Target, the regulator of nucleoside diphosphate kinase from Bradyrhizobium: MSNIGVDTTERLPSIVIPRRDHARLERLADDAVKERHPVGSFLMSEIRRAVVFETNQVPDGAVCLNEWVTYRVDGGRQSESKILVCPHDLRNGLVELSVLSPLGAALLGMSVGQRMKFFSIEGGLHSVIVESVLAPAGAPVLFPAKSCRSAGRASTSSPEPDDDGPQAA

Starting nanobody binder, numbered sequentially along the chain: QVQLVETGGGLVQPGGSLKLSCAASGSILRFYSVGWYRQAPGKQRELVATMSYSGSTNSEDSVKGRFTISRDNAKNTVYLQMNSLKPEDTAVYYCNANLGDVRYGNYWGQGTQVTVSS

This is the structural model for those sequences.
């Protein structure tokens, strides 16, 4: 029951964590492991493999704490949208998703378009794809929480050229 | 594997009280957030009250001051004290225990009927 994670022989998507969240997430995972929380080891594993970015340099489309994520599980007909939160901030499970859950830990740090597999606590294997990190239409305005977005930075408009892109450079 | 069994539902007059209990099989309820949800016929299931594993609580506005969630981790049991009951509280009440994900990290009970009528 407690081995919630992915097969280590299968390639995992690259994931990113902003520096401002990294210490809090690591402490949360350490505490969960000490308490034998069923998701603790999986969350720790995800945090340890993540690429840590300076908060103002986190790529657009990354799944971050206190922000919306829209995803689809197992190719289902409908997407689901949740705000990814730490457990102490969870108030309504219909809107919020704990990062200390199988799905929440799997989504952490993913980017739009990436896929990942995870096990439910009942042992079922599932696959999730991130579709968007924008607030869904009609979503209520949430009270400000710490956000990883680098809103307003013009440097986001000078991305690295794709290496398969223009050969003239 | 956790199984949840609700008891304590029934028929009550408006203004009355009921206390619902939710007994969990297994001894690990202390690692879960717990809650009560309700569903009236033809309506979607709605949150009534939740409690995180750290003890923080949240309730739907329509029940604040009337309903109180509590848990006894030693008895592996969750409670809902319902006071000043109204006909609009009539529903099946469900107990939930989850790891912060009501879909892939949770358990639900089978529900107990609460009917408030004169």
């Amino acid at each position: 029951m407690s081995n919630i994670g992915v097969d280590t022989t299968e390639r995992l998507p690259s994931i990113v964590i902003p520096r401002r969240d990294h210490a809090r997430l690591e402490r949360l995972a350490d505490d969960a492991v000490k308490e034998r929380h069923p998701v603790g080891s999986f969350l720790m594993s995800e945090i340890r493999r993540a690429v840590v970015f300076e908060t103002n340099q986190v790529p657009d489309g990354a799944v971050c704490l206190n922000e919306w994520v829209t995803y689809r599980v197992d190719g289902g007909r409908q997407s689901e949208s949740k705000i990814l939160v730490c457990p102490h901030d969870l108030r309504n499970g219909l809107v919020e998703l704990s990062v200390l859950s199988p799905l929440g830990a799997a989504l952490l740090g993913m980017s739009v378009g990436q896929r990942m597999k995870f096990f439910s606590i009942e042992g079922g294997l599932h696959s999730v794809i991130v579709e968007s990190v924008l607030a869904p239409a009609g979503a209520p305005v949430l009270f400000p929480a710490k956000s990883c977005r680098s809103a307003g930075r013009a440097s986001t408009s000078s991305p690295e050229p794709d290496d398969d892109g223009p050969q003239a450079a | 594997q956790v199984q949840l069994v609700e008891t304590g539902g029934g028929l009550v007059q408006p203004g009355g009280s009921l206390k619902l209990s939710c007994a969990a099989s297994g001894s690990i309820l202390r690692f879960y957030s717990v809650g009560w949800y309700r569903q009236a016929p033809g309506k979607q299931r709605e949150l009534v009250a939740t409690m995180s594993y750290s003890g923080s609580t949240n309730s739907e506005d329509s029940v604040k001051g009337r309903f109180t969630i509590s848990r006894d981790n030693a008895k592996n049991t969750v409670y809902l004290q319902m006071n000043s009951l109204k006909p609009e509280d009539t529903a099946v009440y469900y107990c939930n225990a989850n790891l912060g994900d009501v879909r892939y990290g949770n358990y639900w009970g089978q529900g107990t009927q609460v009917t408030v009528s004169s």

Target and binder were modeled as complexes, so every structure and binding outcome here is a prediction rather than a measurement.

## Mutant 1: N58Y

N58Y, in CDR2 of the binder, was predicted to strengthen binding. N58 had rested against target R91 and hydrogen-bonded to its backbone. Tyrosine gave up that bond but kept the side-chain contact, and its flat ring may have offered the long arginine a better surface. This mutant became the template, the best design so far and the basis for further changes.

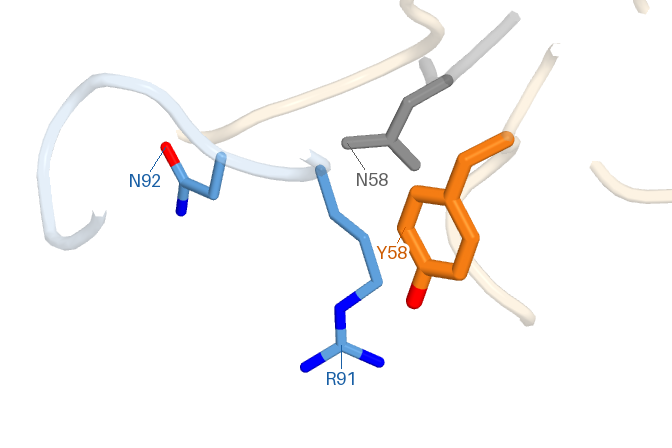
N58Y near target R91 and N92, with the old side chain in gray, the new one in orange and target residues in blue. The close-ups each come from a single predicted structure, whose polar contacts are dashed; only those that persist from model to model count as bonds in the text.

## Mutant 2: Y58W and G100Y

Combining Y58W in CDR2 with G100Y in CDR3 was expected to reduce affinity sharply. In the template, Y58 lay against target R91, and G100 made a backbone-to-backbone hydrogen bond with target S98. The mutant could not be placed reliably on the target. Both changes added bulk at the interface, but this pair alone could not show which was responsible. Neither was kept.

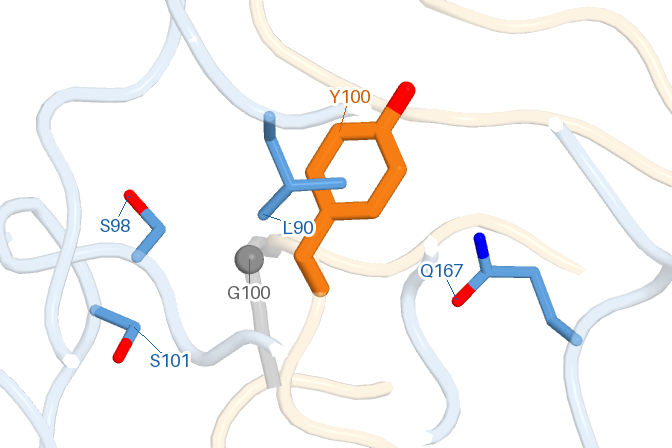
G100Y with target L90, S98, S101 and Q167.

## Mutant 3: Y53K and L99D

Y53K in CDR2, together with L99D in CDR3, was predicted to weaken binding greatly. Binder Y53 had hydrogen-bonded to target E35 and nestled against H37, P87 and L100, while binder L99 had touched target I121. No trustworthy binding arrangement emerged for the mutant. Putting charges beside largely nonpolar surfaces was a plausible cause, though the two effects could not be separated. The template stayed as it was.

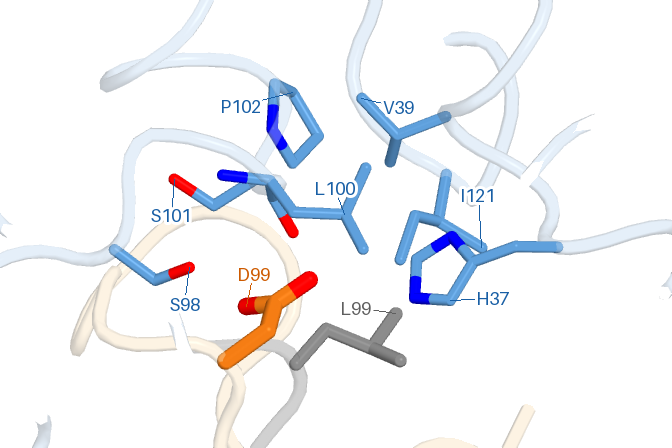
L99D among target H37, V39, S98, L100, S101, P102 and I121.

## Mutant 4: Y58Q

With Y58Q, affinity was expected to fall relative to the template. Glutamine still reached target R91, but binder T50 lost its hydrogen bond to the R91 backbone, and binder Y53 lost contact with target P87. The rigid ring may have helped seat the rest of CDR2 in a way that a flexible amide could not. Y58 was retained.

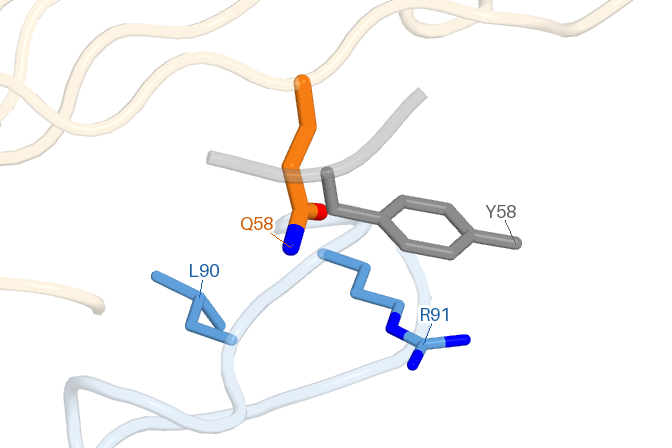
Y58Q beside target L90 and R91.

## Mutant 5: Y58W

On its own, Y58W was predicted to weaken binding. Tryptophan made no lasting contact with the target, and a new contact between binder Y104 and target S120 did not make up for leaving R91. An aromatic ring was apparently not enough, and tyrosine's size and shape seemed to matter. The loss was milder than in mutant 2, suggesting that G100Y had added to that one. Tyrosine stayed.

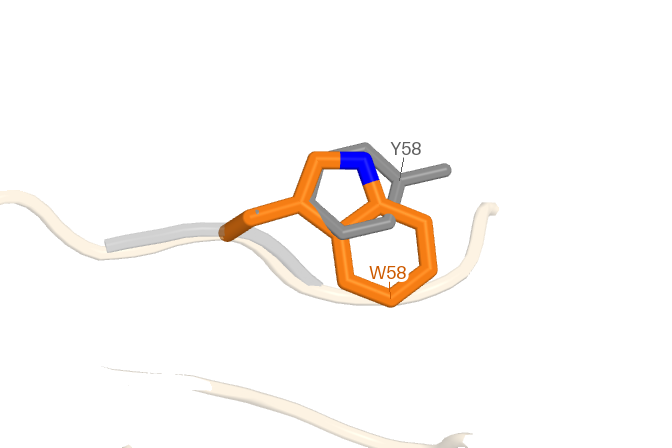
Y58W, with the old binder laid onto the new pose and no target residue near enough to draw.

## Mutant 6: R30Q

R30Q, in CDR1, left predicted affinity essentially unchanged. The arginine had only grazed target E35, and glutamine had no consistent partner. In this binding arrangement the positive charge appeared to contribute little, despite the acidic residue nearby. The template kept R30.

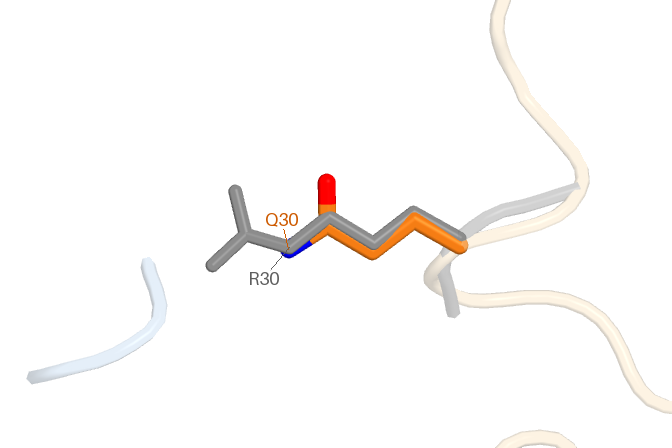
R30Q, with the old binder superimposed on the new pose and no target residue within drawing range.

## Mutant 7: F31G

The CDR1 change F31G was expected to reduce affinity. Phenylalanine had covered the target stretch of E35, R36, H37 and P38, whereas glycine offered only a backbone hydrogen bond to H37. That bond probably could not replace the surface buried by the ring, and glycine may also have loosened the loop. The change was dropped.

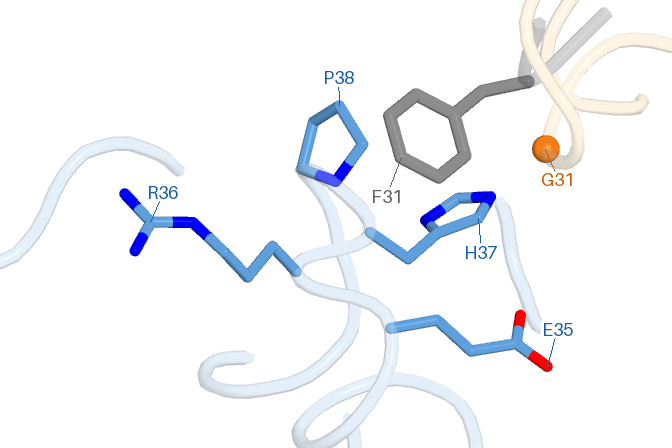
F31G alongside target E35, R36, H37 and P38.

## Mutant 8: G100H

G100H was predicted to neither strengthen nor weaken binding appreciably. Histidine traded glycine's backbone hydrogen bond with target S98 for contacts with target L90 and L97. The binder moved, and its next residues along CDR3 lost partners: D101 left target L97, V102 left G93 and R103 no longer lay against E80. Gains and losses seemed to cancel, so a ring could be accommodated here, but to no clear advantage. G100 remained.

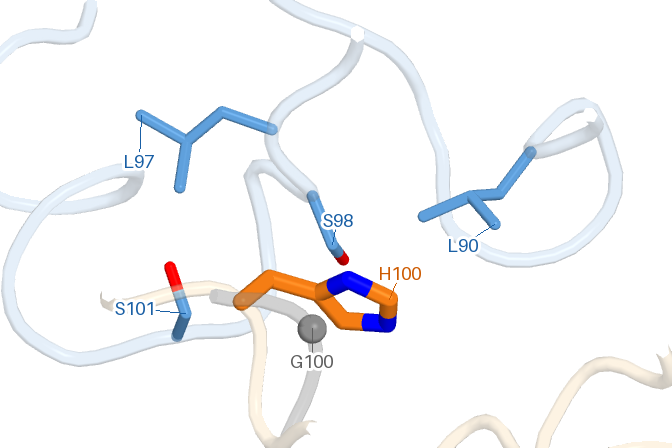
G100H with target L90, L97, S98 and S101.

## Mutant 9: S33I

Introducing S33I into CDR1 was expected to enhance affinity. Serine had scarcely reached target L90, while isoleucine sat against it, pairing one hydrophobic side chain with another. The binder repositioned, giving up the contacts of its V102 with target G93 and its R103 with target E80. Covering the leucine was apparently worth more than those CDR3 contacts. This mutant, carrying N58Y and S33I, became the template.

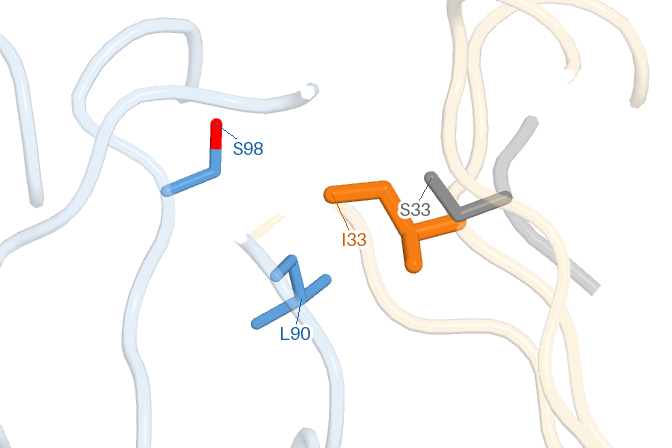
S33I near target L90 and S98.

## Mutant 10: L99S

A large drop in affinity was predicted for L99S. Leucine had leaned on target I121, but serine only brushed L100, S101, P102 and I121 as the binder settled differently. A small polar side chain probably left this mostly nonpolar patch poorly covered, a reading that also fit the result for the mutant containing L99D. The change was not carried forward.

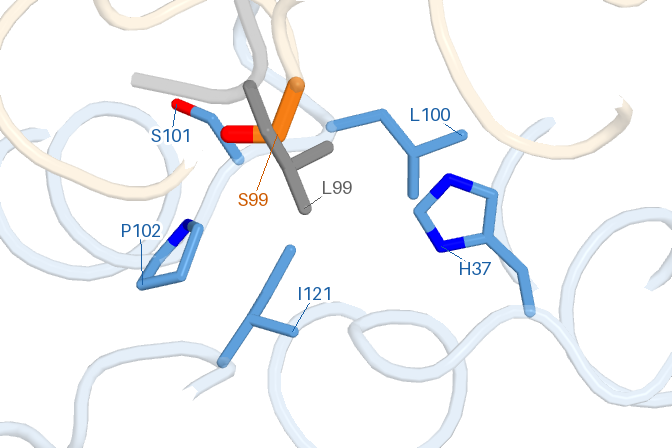
L99S facing target H37, L100, S101, P102 and I121.

## Mutant 11: S52A and S54D

Together, the CDR2 changes S52A and S54D were predicted to weaken binding. Both positions stayed in marginal contact, 52 with target P87 and now H88, and 54 with target H88. The larger differences lay elsewhere, as the binder shifted. Its framework residue Y37 lost a hydrogen bond to the target G93 backbone and contact with L94, and its T50 lost the bond to the R91 backbone. Binder V102 regained target G93, apparently too little to compensate. Neither change could be singled out, and both were discarded.

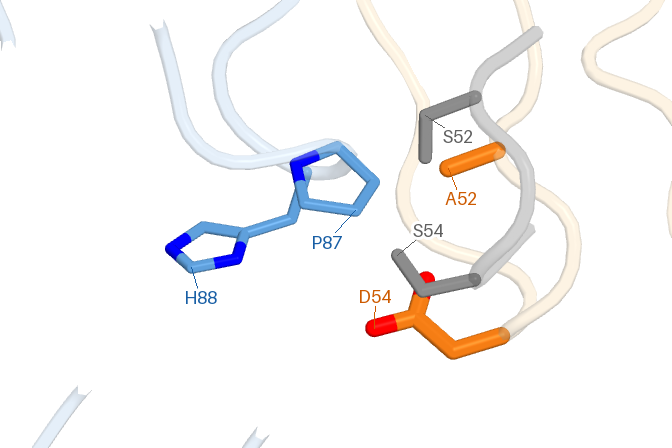
S52A and S54D next to target P87 and H88.

## Mutant 12: T50D

T50D, in CDR2, was expected to reduce affinity substantially. Threonine had hydrogen-bonded to the backbone of target R91, whereas aspartate merely skimmed target L90. The binder framework suffered too, with Y37 losing target L94 and L47 losing target N92. Aspartate formed no salt bridge with R91, and its charge was probably ill suited to a spot where a neutral hydroxyl had met the backbone. The template kept T50.

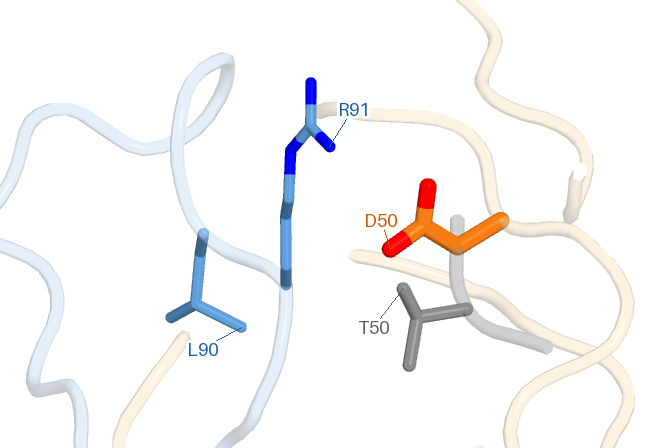
T50D beside target L90 and R91.

## Mutant 13: S54P and L99I

S54P in CDR2 and L99I in CDR3 were jointly predicted to strengthen binding greatly. Their own contacts did not explain this: position 54 exchanged a faint touch on target H88 for one on E35, and position 99 left target I121 without finding a stable partner.

Instead, the binder adopted a new position in which its R30 formed a salt bridge with target E122 and its Y32 lay against target E96 and S101. Proline restricts the backbone and isoleucine branches close to it, so either might have reshaped a loop to bring CDR1 into play. Neither could be credited alone, and both entered the template.

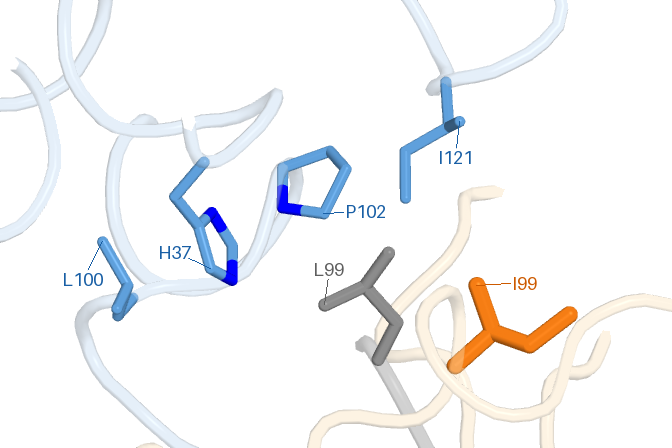
L99I with target H37, L100, P102 and I121.

## Mutant 14: I33T

Predicted binding became much weaker with I33T. Isoleucine had spanned target L90, N92 and G93, while threonine held only L90. As the binder moved, its R30 lost the salt bridge with target E122, and its Y32 lost both target L90 and a hydrogen bond to the E96 backbone. Binder F31 picked up target R36, H37 and P38 without offsetting this. Like the original serine, threonine seemed too small and polar to anchor CDR1 here. I33 was retained.

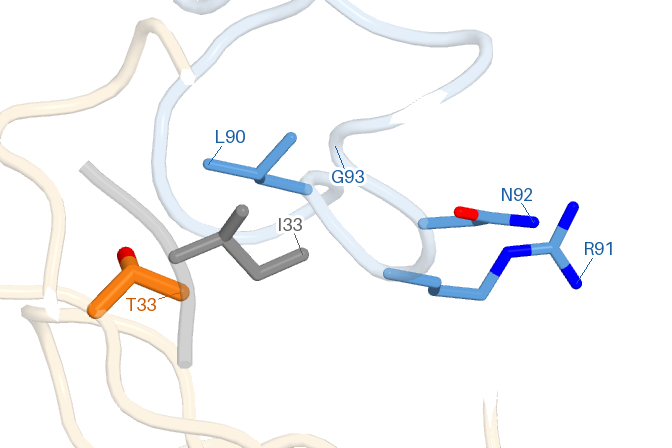
I33T near target L90, R91, N92 and G93.

## Mutant 15: Y53F

Y53F was expected to leave affinity about the same. Removing the hydroxyl ended the hydrogen bond with target E35, and the ring kept only light contact with target H37 and P87. Binder P54 took over contact with target L100, while binder Y32 left target S101 and binder I33 left L90. These losses cost surprisingly little, suggesting that the hydrogen bond was dispensable. The template kept Y53.

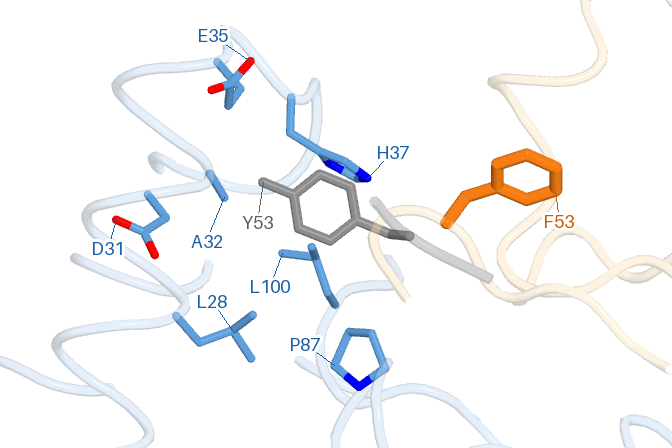
Y53F among target L28, D31, A32, E35, H37, P87 and L100.

## Mutant 16: T50I

The change T50I was predicted to weaken binding severely. Threonine had both touched target R91 and hydrogen-bonded to its backbone, and with isoleucine no dependable complex was obtained. Isoleucine shares threonine's branching but is larger and lacks the hydroxyl. Together with T50D, this suggested a need for a small, neutral hydrogen-bond donor. T50 stayed.

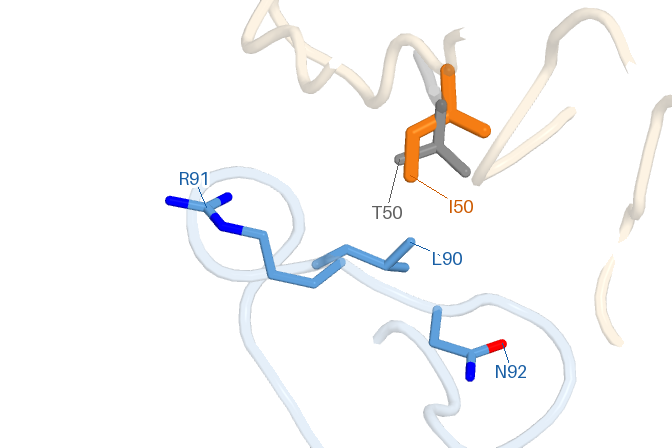
T50I with target L90, R91 and N92.

## The resulting design

The best design was mutant 13, carrying S33I, S54P, N58Y and L99I. Its interface was modeled with confidence, and it was predicted to bind far more strongly than the starting nanobody.

Final sequence: QVQLVETGGGLVQPGGSLKLSCAASGSILRFYIVGWYRQAPGKQRELVATMSYPGSTYSEDSVKGRFTISRDNAKNTVYLQMNSLKPEDTAVYYCNANIGDVRYGNYWGQGTQVTVSS

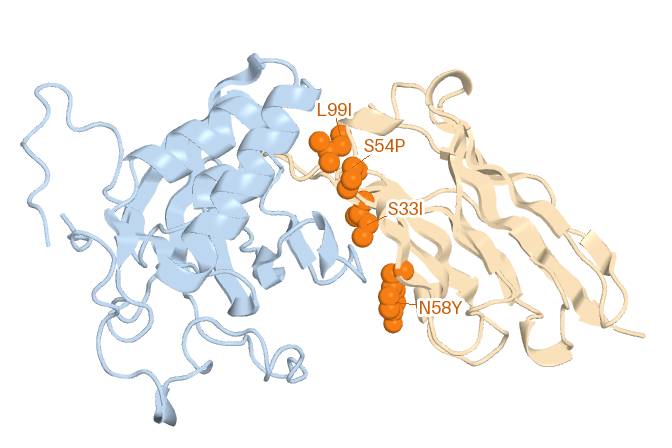
The whole final complex, with the target in pale blue, the binder in pale orange and side chains that differ from the start as orange spheres.

## What the predictions favored

The predictions favored a binder that gripped the target segment from P87 to L94. This called for a sizeable hydrophobic side chain at binder position 33 over target L90, threonine at 50 bonded to the R91 backbone, and tyrosine at 58 against R91. Binder S52 and S56 added hydrogen bonds to the target P87 backbone and to H88, while framework Y37, L47 and W108 met target N92 and L94.

Around that core, binder Y32 covered target L90, E96 to S98 and S101, and binder R30 paired with target E122. In CDR3, G100 bonded to the target L103 backbone and D101 touched target S120. Either tyrosine or phenylalanine served at binder position 53, near target H37 and P87. Proline at 54 with isoleucine at 99 was favored as a pair, probably through an effect on loop shape.

The predictions argued against small polar residues at binder positions 33 and 99, aspartate or isoleucine at 50, glutamine or tryptophan at 58, and glycine at 31, although that last change was tested before the binder repositioned. Every mutant that introduced aspartate or lysine was also expected to bind less well, but only T50D tested such a change alone.